Interviewer: The target is 4a-hydroxytetrahydrobiopterin dehydratase from Alphaproteobacteria, and the binder is a nanobody.

Target: MNEKLLSYFLENNWEVRSDNKTALKVFKFKDFKCAFSWMILLAFVSENQNHHPEWKNVYNKIEVTLTTHDLGMLSERDVNLAKEMDKEFEKYIQKV

Starting design: QVQLQESGGGLVQAGGSLRLSCAASAAISSFYQLGWYRQAPGKERAAAAAAYSSGNTAAADSVKGRFTISRDNAKNTVYLQMNSLKPEDTAVYYCAASDLGGPYPNYWGQGTQVTVSS

This is the structural model for those sequences.
């Protein structure tokens, strides 16, 4: 993982773990409907990028883990998906 | 307002070691993330190493195995131990921190110059 990728993750509150192999972020929403609608939207984004997260939803929280499976480490593909996740999440925090 | 002040920069020969310090005006145990960024001549400032409130640390591949970020909560100080230095490590090094899960970094130091001669 180069310094540019690490910078993105740090600047957007993703925790880089497992010796640069994974990036983790917990997204917290107002309620379950917001969390699940965001998750549905990002499921379509993930399919369009052909890059899918490991993720878990508990009520208003979604825990996301990103990695590039065939590399066994983080790559620009993880940052590209993270960017869409962060961008769409901003729309939910602005609608408080 | 939290203030960060770097120290420990200087001129060092390739293969040498240097330890940077970052003194904080507030308890560093309250920060969500701590990091060291660097800006080489003609390049964008980019993250070299990070420490998280979880106790995890991360480093870019360019410095992994050579640079170690650590902290001393009693002294409110973050360290960057730099070993096996190379000329390409020449840069201004910045300490940065976030005290909440918001946009990182919230706080920046002024920077300290590290120059590695061949």
């Amino acid at each position: 993982m180069n310094e540019k990728l690490l910078s993105y993750f740090l600047e957007n509150n993703w925790e880089v773990r497992s010796d640069n192999k994974t990036a983790l972020k917990v997204f917290k929403f107002k309620d379950f409907k917001c969390a699940f609608s965001w998750m549905i939207l990002l499921a379509f984004v993930s399919e369009n990028q052909n890059h899918h997260p490991e993720w878990k939803n508990v009520y208003n929280k979604i825990e996301v883990t990103l990695t590039t499976h065939d590399l066994g480490m983080l790559s620009e593909r993880d940052v590209n998906l993270a960017k869409e996740m962060d961008k769409e999440f901003e729309k939910y925090i602005q609608k408080v | 307002q939290v203030q960060l002040q770097e120290s420990g920069g200087g001129l060092v020969q390739a293969g040498g070691s240097l330890r940077l310090s970052c003194a904080a005006s507030a308890a560093i145990s309250s920060f969500y993330q701590l990091g060291w960024y660097r800006q080489a001549p003609g390049k964008e400032r980019a993250a070299a190493a990070a420490a998280y409130s979880s106790g995890n640390t991360a480093a870019a591949d360019s410095v992994k195995g050579r640079f170690t970020i650590s902290r001393d909560n009693a002294k409110n100080t973050v360290y960057l131990q730099m070993n096996s230095l190379k000329p390409e490590d020449t840069a201004v090094y910045y300490c940065a921190a976030s005290d909440l899960g918001g946009p990182y970094p919230n706080y920046w130091g002024q920077g300290t110059q590290v120059t590695v001669s061949s």

How does it sit?

Designer: Along the target's N-terminal helix and the following loop. Every structure and binding verdict here is computed, not measured. Numbering runs sequentially along each chain; residues we mention up to 25 are the target's, and those from 32 onward are the nanobody's.

The framework meets M1, E3, L6, S7, E11 and D19. CDR1 reaches L10 and N13, CDR2 covers L10, E15 and V16, and CDR3 touches L10 and E11.

Interviewer: Take Y104G, in CDR3. The tyrosine rests against the target's L10 and E11.

Designer: Predicted binding is about the same. G104 forms a backbone hydrogen bond with E11, while Y37 loses its bond there. The ring seems dispensable, but we keep the starting design.

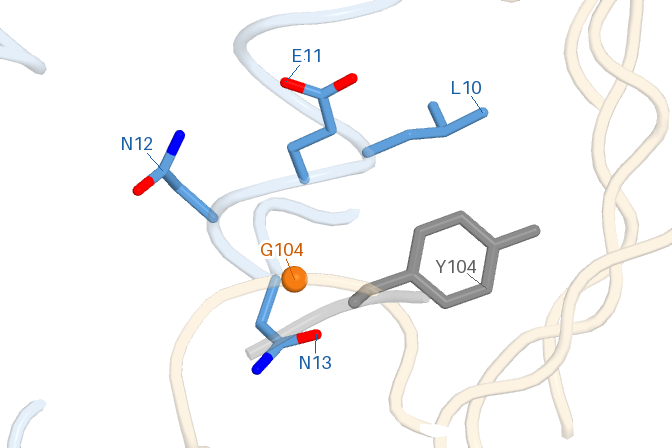
Y104G near L10 and E11, with the old side chain gray, the new residue orange and target residues blue. Throughout, dashed lines are the polar contacts of just the one model drawn; a bond that most other predictions lack is treated as absent in the text.

Interviewer: What about Y32D+Y52E+S54T? Y32 touches N13. Y52 lies against L10 and E15 and hydrogen-bonds to V16's backbone, while S54 bonds to E15.

Designer: This mutant is predicted to bind far more weakly, with no reliable placement. An acid near E15 could be repelled, though the changes can't be separated.

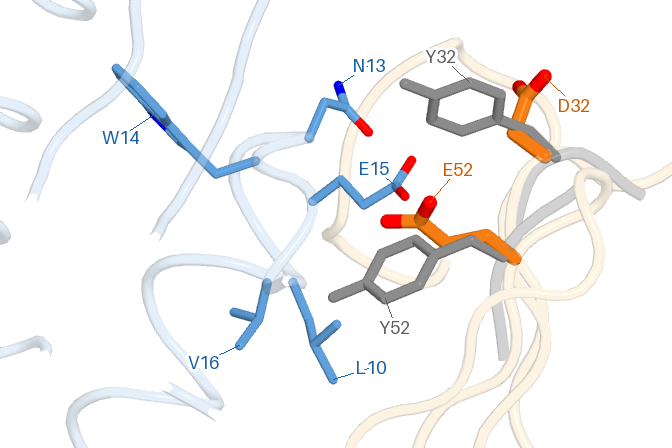
Y52E and Y32D laid onto the earlier pose, near L10, N13 and E15.

Interviewer: And G101N, at a CDR3 position without lasting target contact?

Designer: Predicted binding is essentially unchanged. The asparagine finds no steady partner either, and nearby gains and losses seem to cancel. It isn't kept.

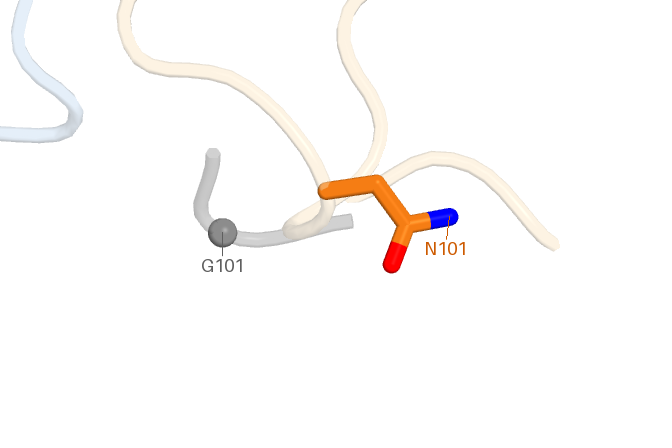
G101N with the old binder laid onto the new pose and no target residue close enough to draw.

Interviewer: Y52M+G102A replaces the CDR2 ring over L10 and E15, plus a CDR3 glycine with no steady contact.

Designer: The pair is predicted to bind more weakly. A102's backbone bonds to N13, but M52 touches only E15. Losing L10 and V16 may outweigh that gain.

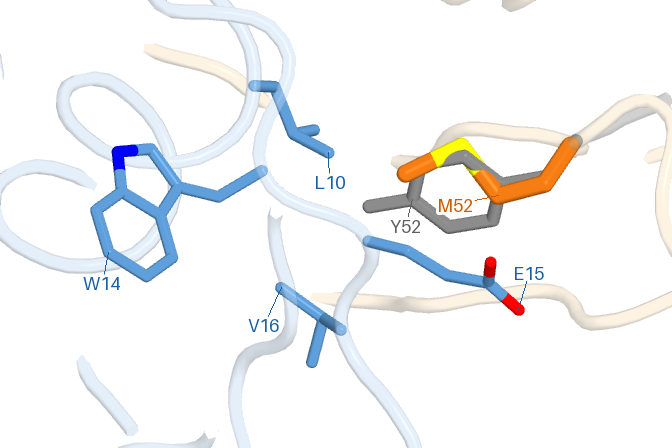
Y52M beside L10, W14, E15 and V16.

Interviewer: In Q33R+N56A+Y104Q, Q33 starts out bonded to L10's backbone and N13, N56 to E15, and Y104 leans on L10 and E11.

Designer: It is predicted to bind more weakly, in a different pose. R33 retains glutamine's bonds and Q104 bonds to N12, but A56 cannot hydrogen-bond to E15. That loss may contribute.

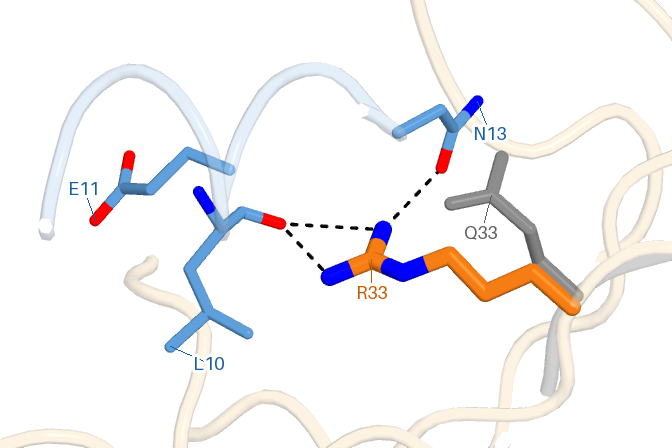
Q33R near L10, E11 and N13, with the old binder laid onto the new pose.

Interviewer: Y32L+Y52G+N56R alters the residues touching N13, covering L10 and bonding to E15, respectively.

Designer: That mutant is expected to bind far more weakly, and no convincing pose emerges. Glycine removes the whole side chain at 52, a plausible cause among these changes.

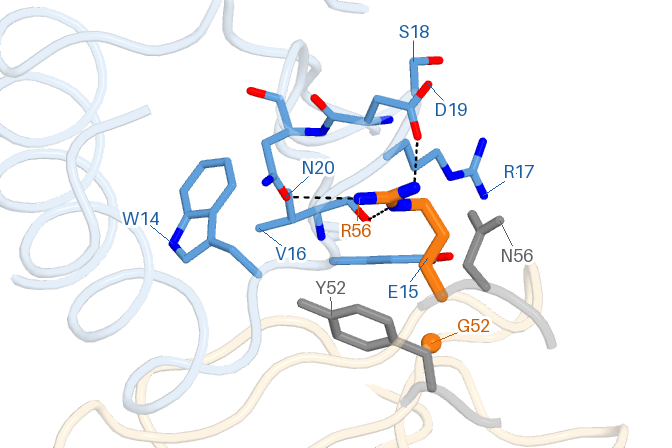
N56R and Y52G near the target's W14 to N20.

Interviewer: Y32H+Y52W+G102L again replaces the tyrosines at N13 and at L10 and E15, along with the unengaged glycine.

Designer: It is predicted to bind more tightly and becomes the best design so far. W52 spreads over L10, E15 and V16, while H32 and L102 only graze N13. P103 gains a backbone bond with N12. The broader ring probably helps, though this mutant doesn't isolate it.

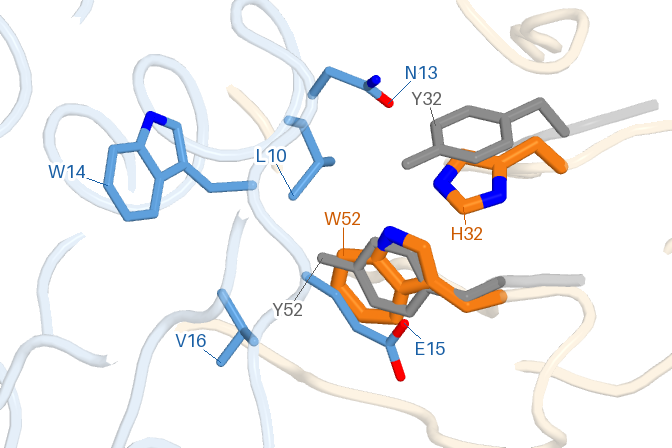
Y52W and Y32H near L10, N13, E15 and V16.

Interviewer: From there, W52M alone, replacing the ring across L10, E15 and V16?

Designer: The prediction is that it binds far more weakly. Methionine reaches only L10, and Y37 loses touch with that leucine. A slim, flexible chain apparently can't cover this patch. W52 stays.

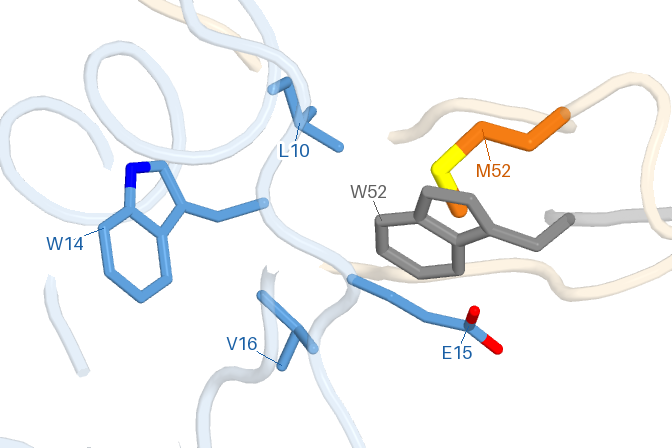
W52M beside L10, W14, E15 and V16.

Interviewer: Y104G+P105I? Both old residues touch E11, and Y104 now shares a backbone bond with it.

Designer: Together they are predicted to bind more tightly, giving a new best design so far. I105 sits against E11, G104 just brushes it, and P103's bond to N12 goes. Those contacts don't explain the gain. Y104G was neutral in the starting design, so perhaps isoleucine or a more flexible loop matters.

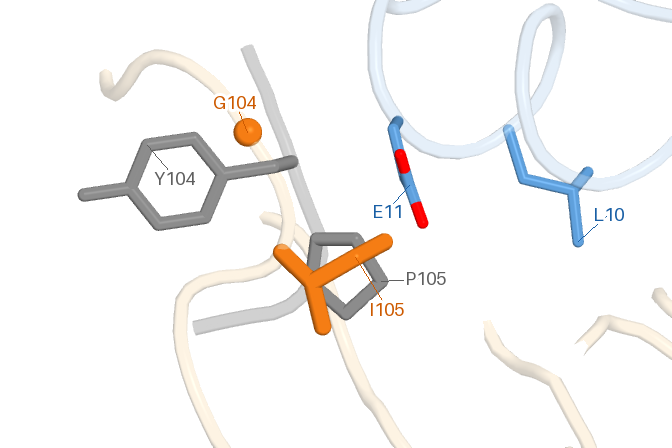
P105I and Y104G near L10 and E11.

Interviewer: Now Q33K, in CDR1. Here the glutamine touches L10 and bonds to its backbone.

Designer: This mutant is predicted to bind more tightly and takes over as the best design so far. K33 keeps those contacts and adds hydrogen bonds to E11's backbone and N13. Y37 also bonds to E11, and W52 to W14's backbone. Lysine's positive tip probably suits the exposed carbonyls where the target's helix ends.

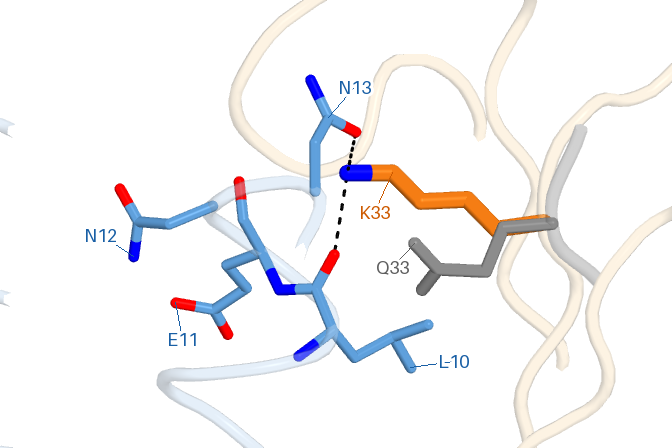
Q33K beside L10, E11, N12 and N13.

Interviewer: Consider W52Y+L102S. W52 now covers L10, W14, E15 and V16, and L102's backbone bonds to N13.

Designer: It is predicted to bind far more weakly, and the pose shifts. S102 retains the N13 bond. Y52 keeps the W14 backbone bond but lies only against E15, so reduced coverage is a likely cause.

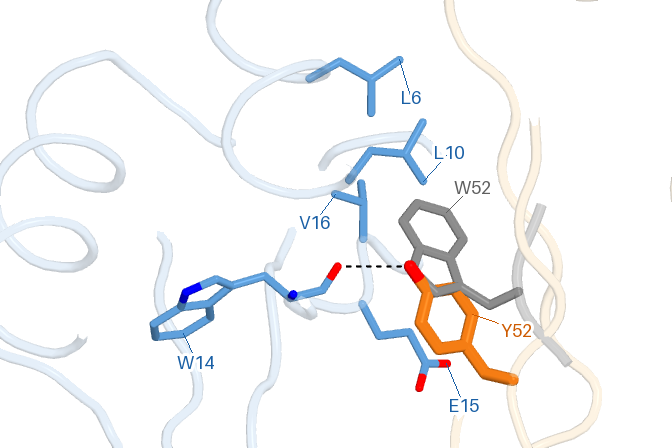
W52Y near L10, W14, E15 and V16.

Interviewer: What does W52M do with K33 present and tryptophan spanning L10 and W14 through V16?

Designer: It is predicted to bind more weakly. Methionine touches just E15, and Y37's contact with L10 and L102's bond to N13 disappear. The ring may steady its neighbours too.

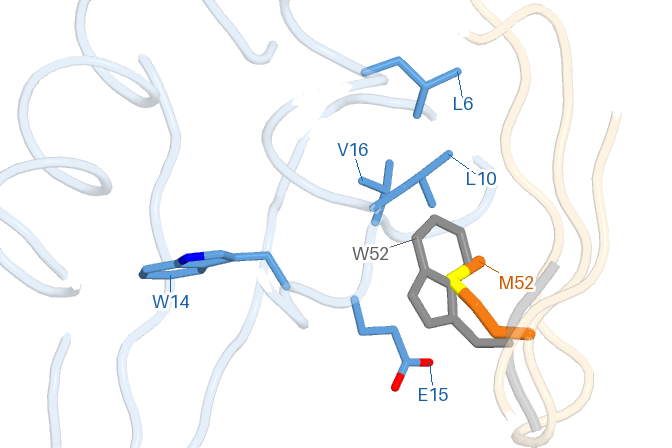
W52M near L6, L10, W14, E15 and V16.

Interviewer: L34V changes a CDR1 residue that hardly reaches L10.

Designer: Predicted binding holds about level. Valine is just as peripheral, which may explain the indifference, although L102 loses its N13 bond. We retain L34.

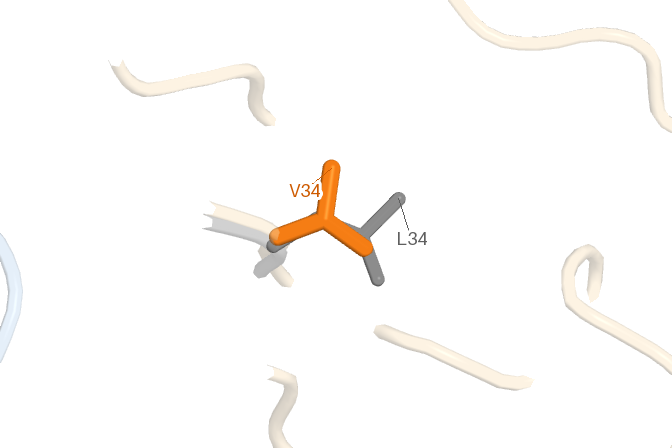
L34V, with no target residue near enough to be drawn.

Interviewer: And W52Y alone, at the ring that covers L10 and bonds to W14's backbone?

Designer: The mutant is predicted to bind far more weakly. Tyrosine touches E15 and bonds to V16's backbone, but gives up L10 and W14. This isolates position 52: being aromatic evidently isn't enough, and tryptophan's breadth and ring NH probably matter.

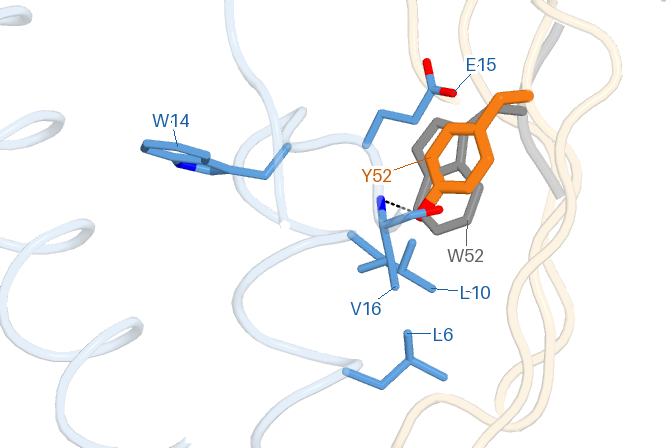
W52Y beside L6, L10, W14, E15 and V16.

Interviewer: W52P+A58V+G104P changes that same ring, an alanine against V16, and a glycine now backbone-bonded to E11.

Designer: This combination is expected to bind far more weakly. V58 still meets V16, but P52 has no lasting contact, S54 and N56 lose their E15 bonds, and P104 only skims N13. Proline lacks a backbone NH and may distort both loops.

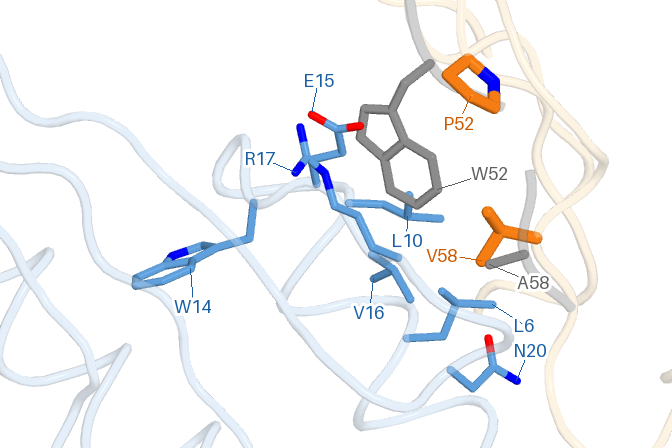
W52P and A58V near L10, E15, V16 and N20.

Interviewer: What of G35R+G101N+G104I? G35 grazes L10, G101 grazes N13, and G104 has its backbone bond with E11.

Designer: It is predicted to bind far more weakly, without a dependable pose. G101N was tolerated earlier, so crowding by R35 or I104 seems likelier, though that is unproven.

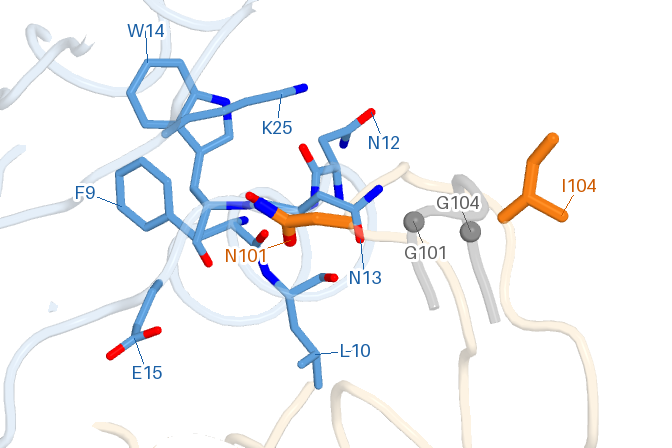
G101N and G104I laid onto the earlier pose, near L10, N12 and N13.

Interviewer: Which design comes out best overall?

Designer: Y32H+Q33K+Y52W+G102L+Y104G+P105I, which is predicted to bind far more tightly than the start, with a confidently modelled interface.

Final design: QVQLQESGGGLVQAGGSLRLSCAASAAISSFHKLGWYRQAPGKERAAAAAAWSSGNTAAADSVKGRFTISRDNAKNTVYLQMNSLKPEDTAVYYCAASDLGLPGINYWGQGTQVTVSS

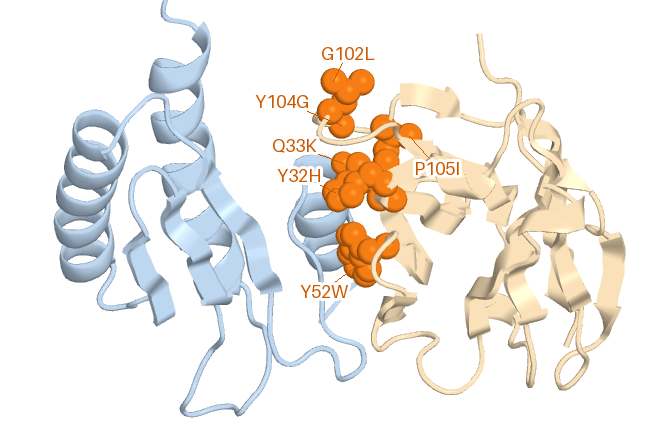
The final complex, with the target pale blue, the binder pale orange and side chains that differ from the start as orange spheres.

Interviewer: So what does this target want from a binder?

Designer: The predictions favor tryptophan at 52, covering the target's L10 and W14 through V16, and lysine at 33, bonding to the helix end and N13. In CDR3 they favor G104 paired with I105, whose nonpolar chain ends up against L10 and E11. H32 and L102 are carried along, but their own value is unresolved.

The best model also keeps the small polar S54 and N56 bonded to E15. Its framework contacts, never changed directly, include Y37 on L10 and E11, R38's salt bridge to E3, A47 against L6 and S7, and D61 on M1.

Above all, the predictions argue against smaller side chains at 52, even tyrosine or methionine. Less certainly, since these came in combinations, they discourage acids near E15, losing N56's hydrogen bond, prolines at 52 or 104, and bulk at 35.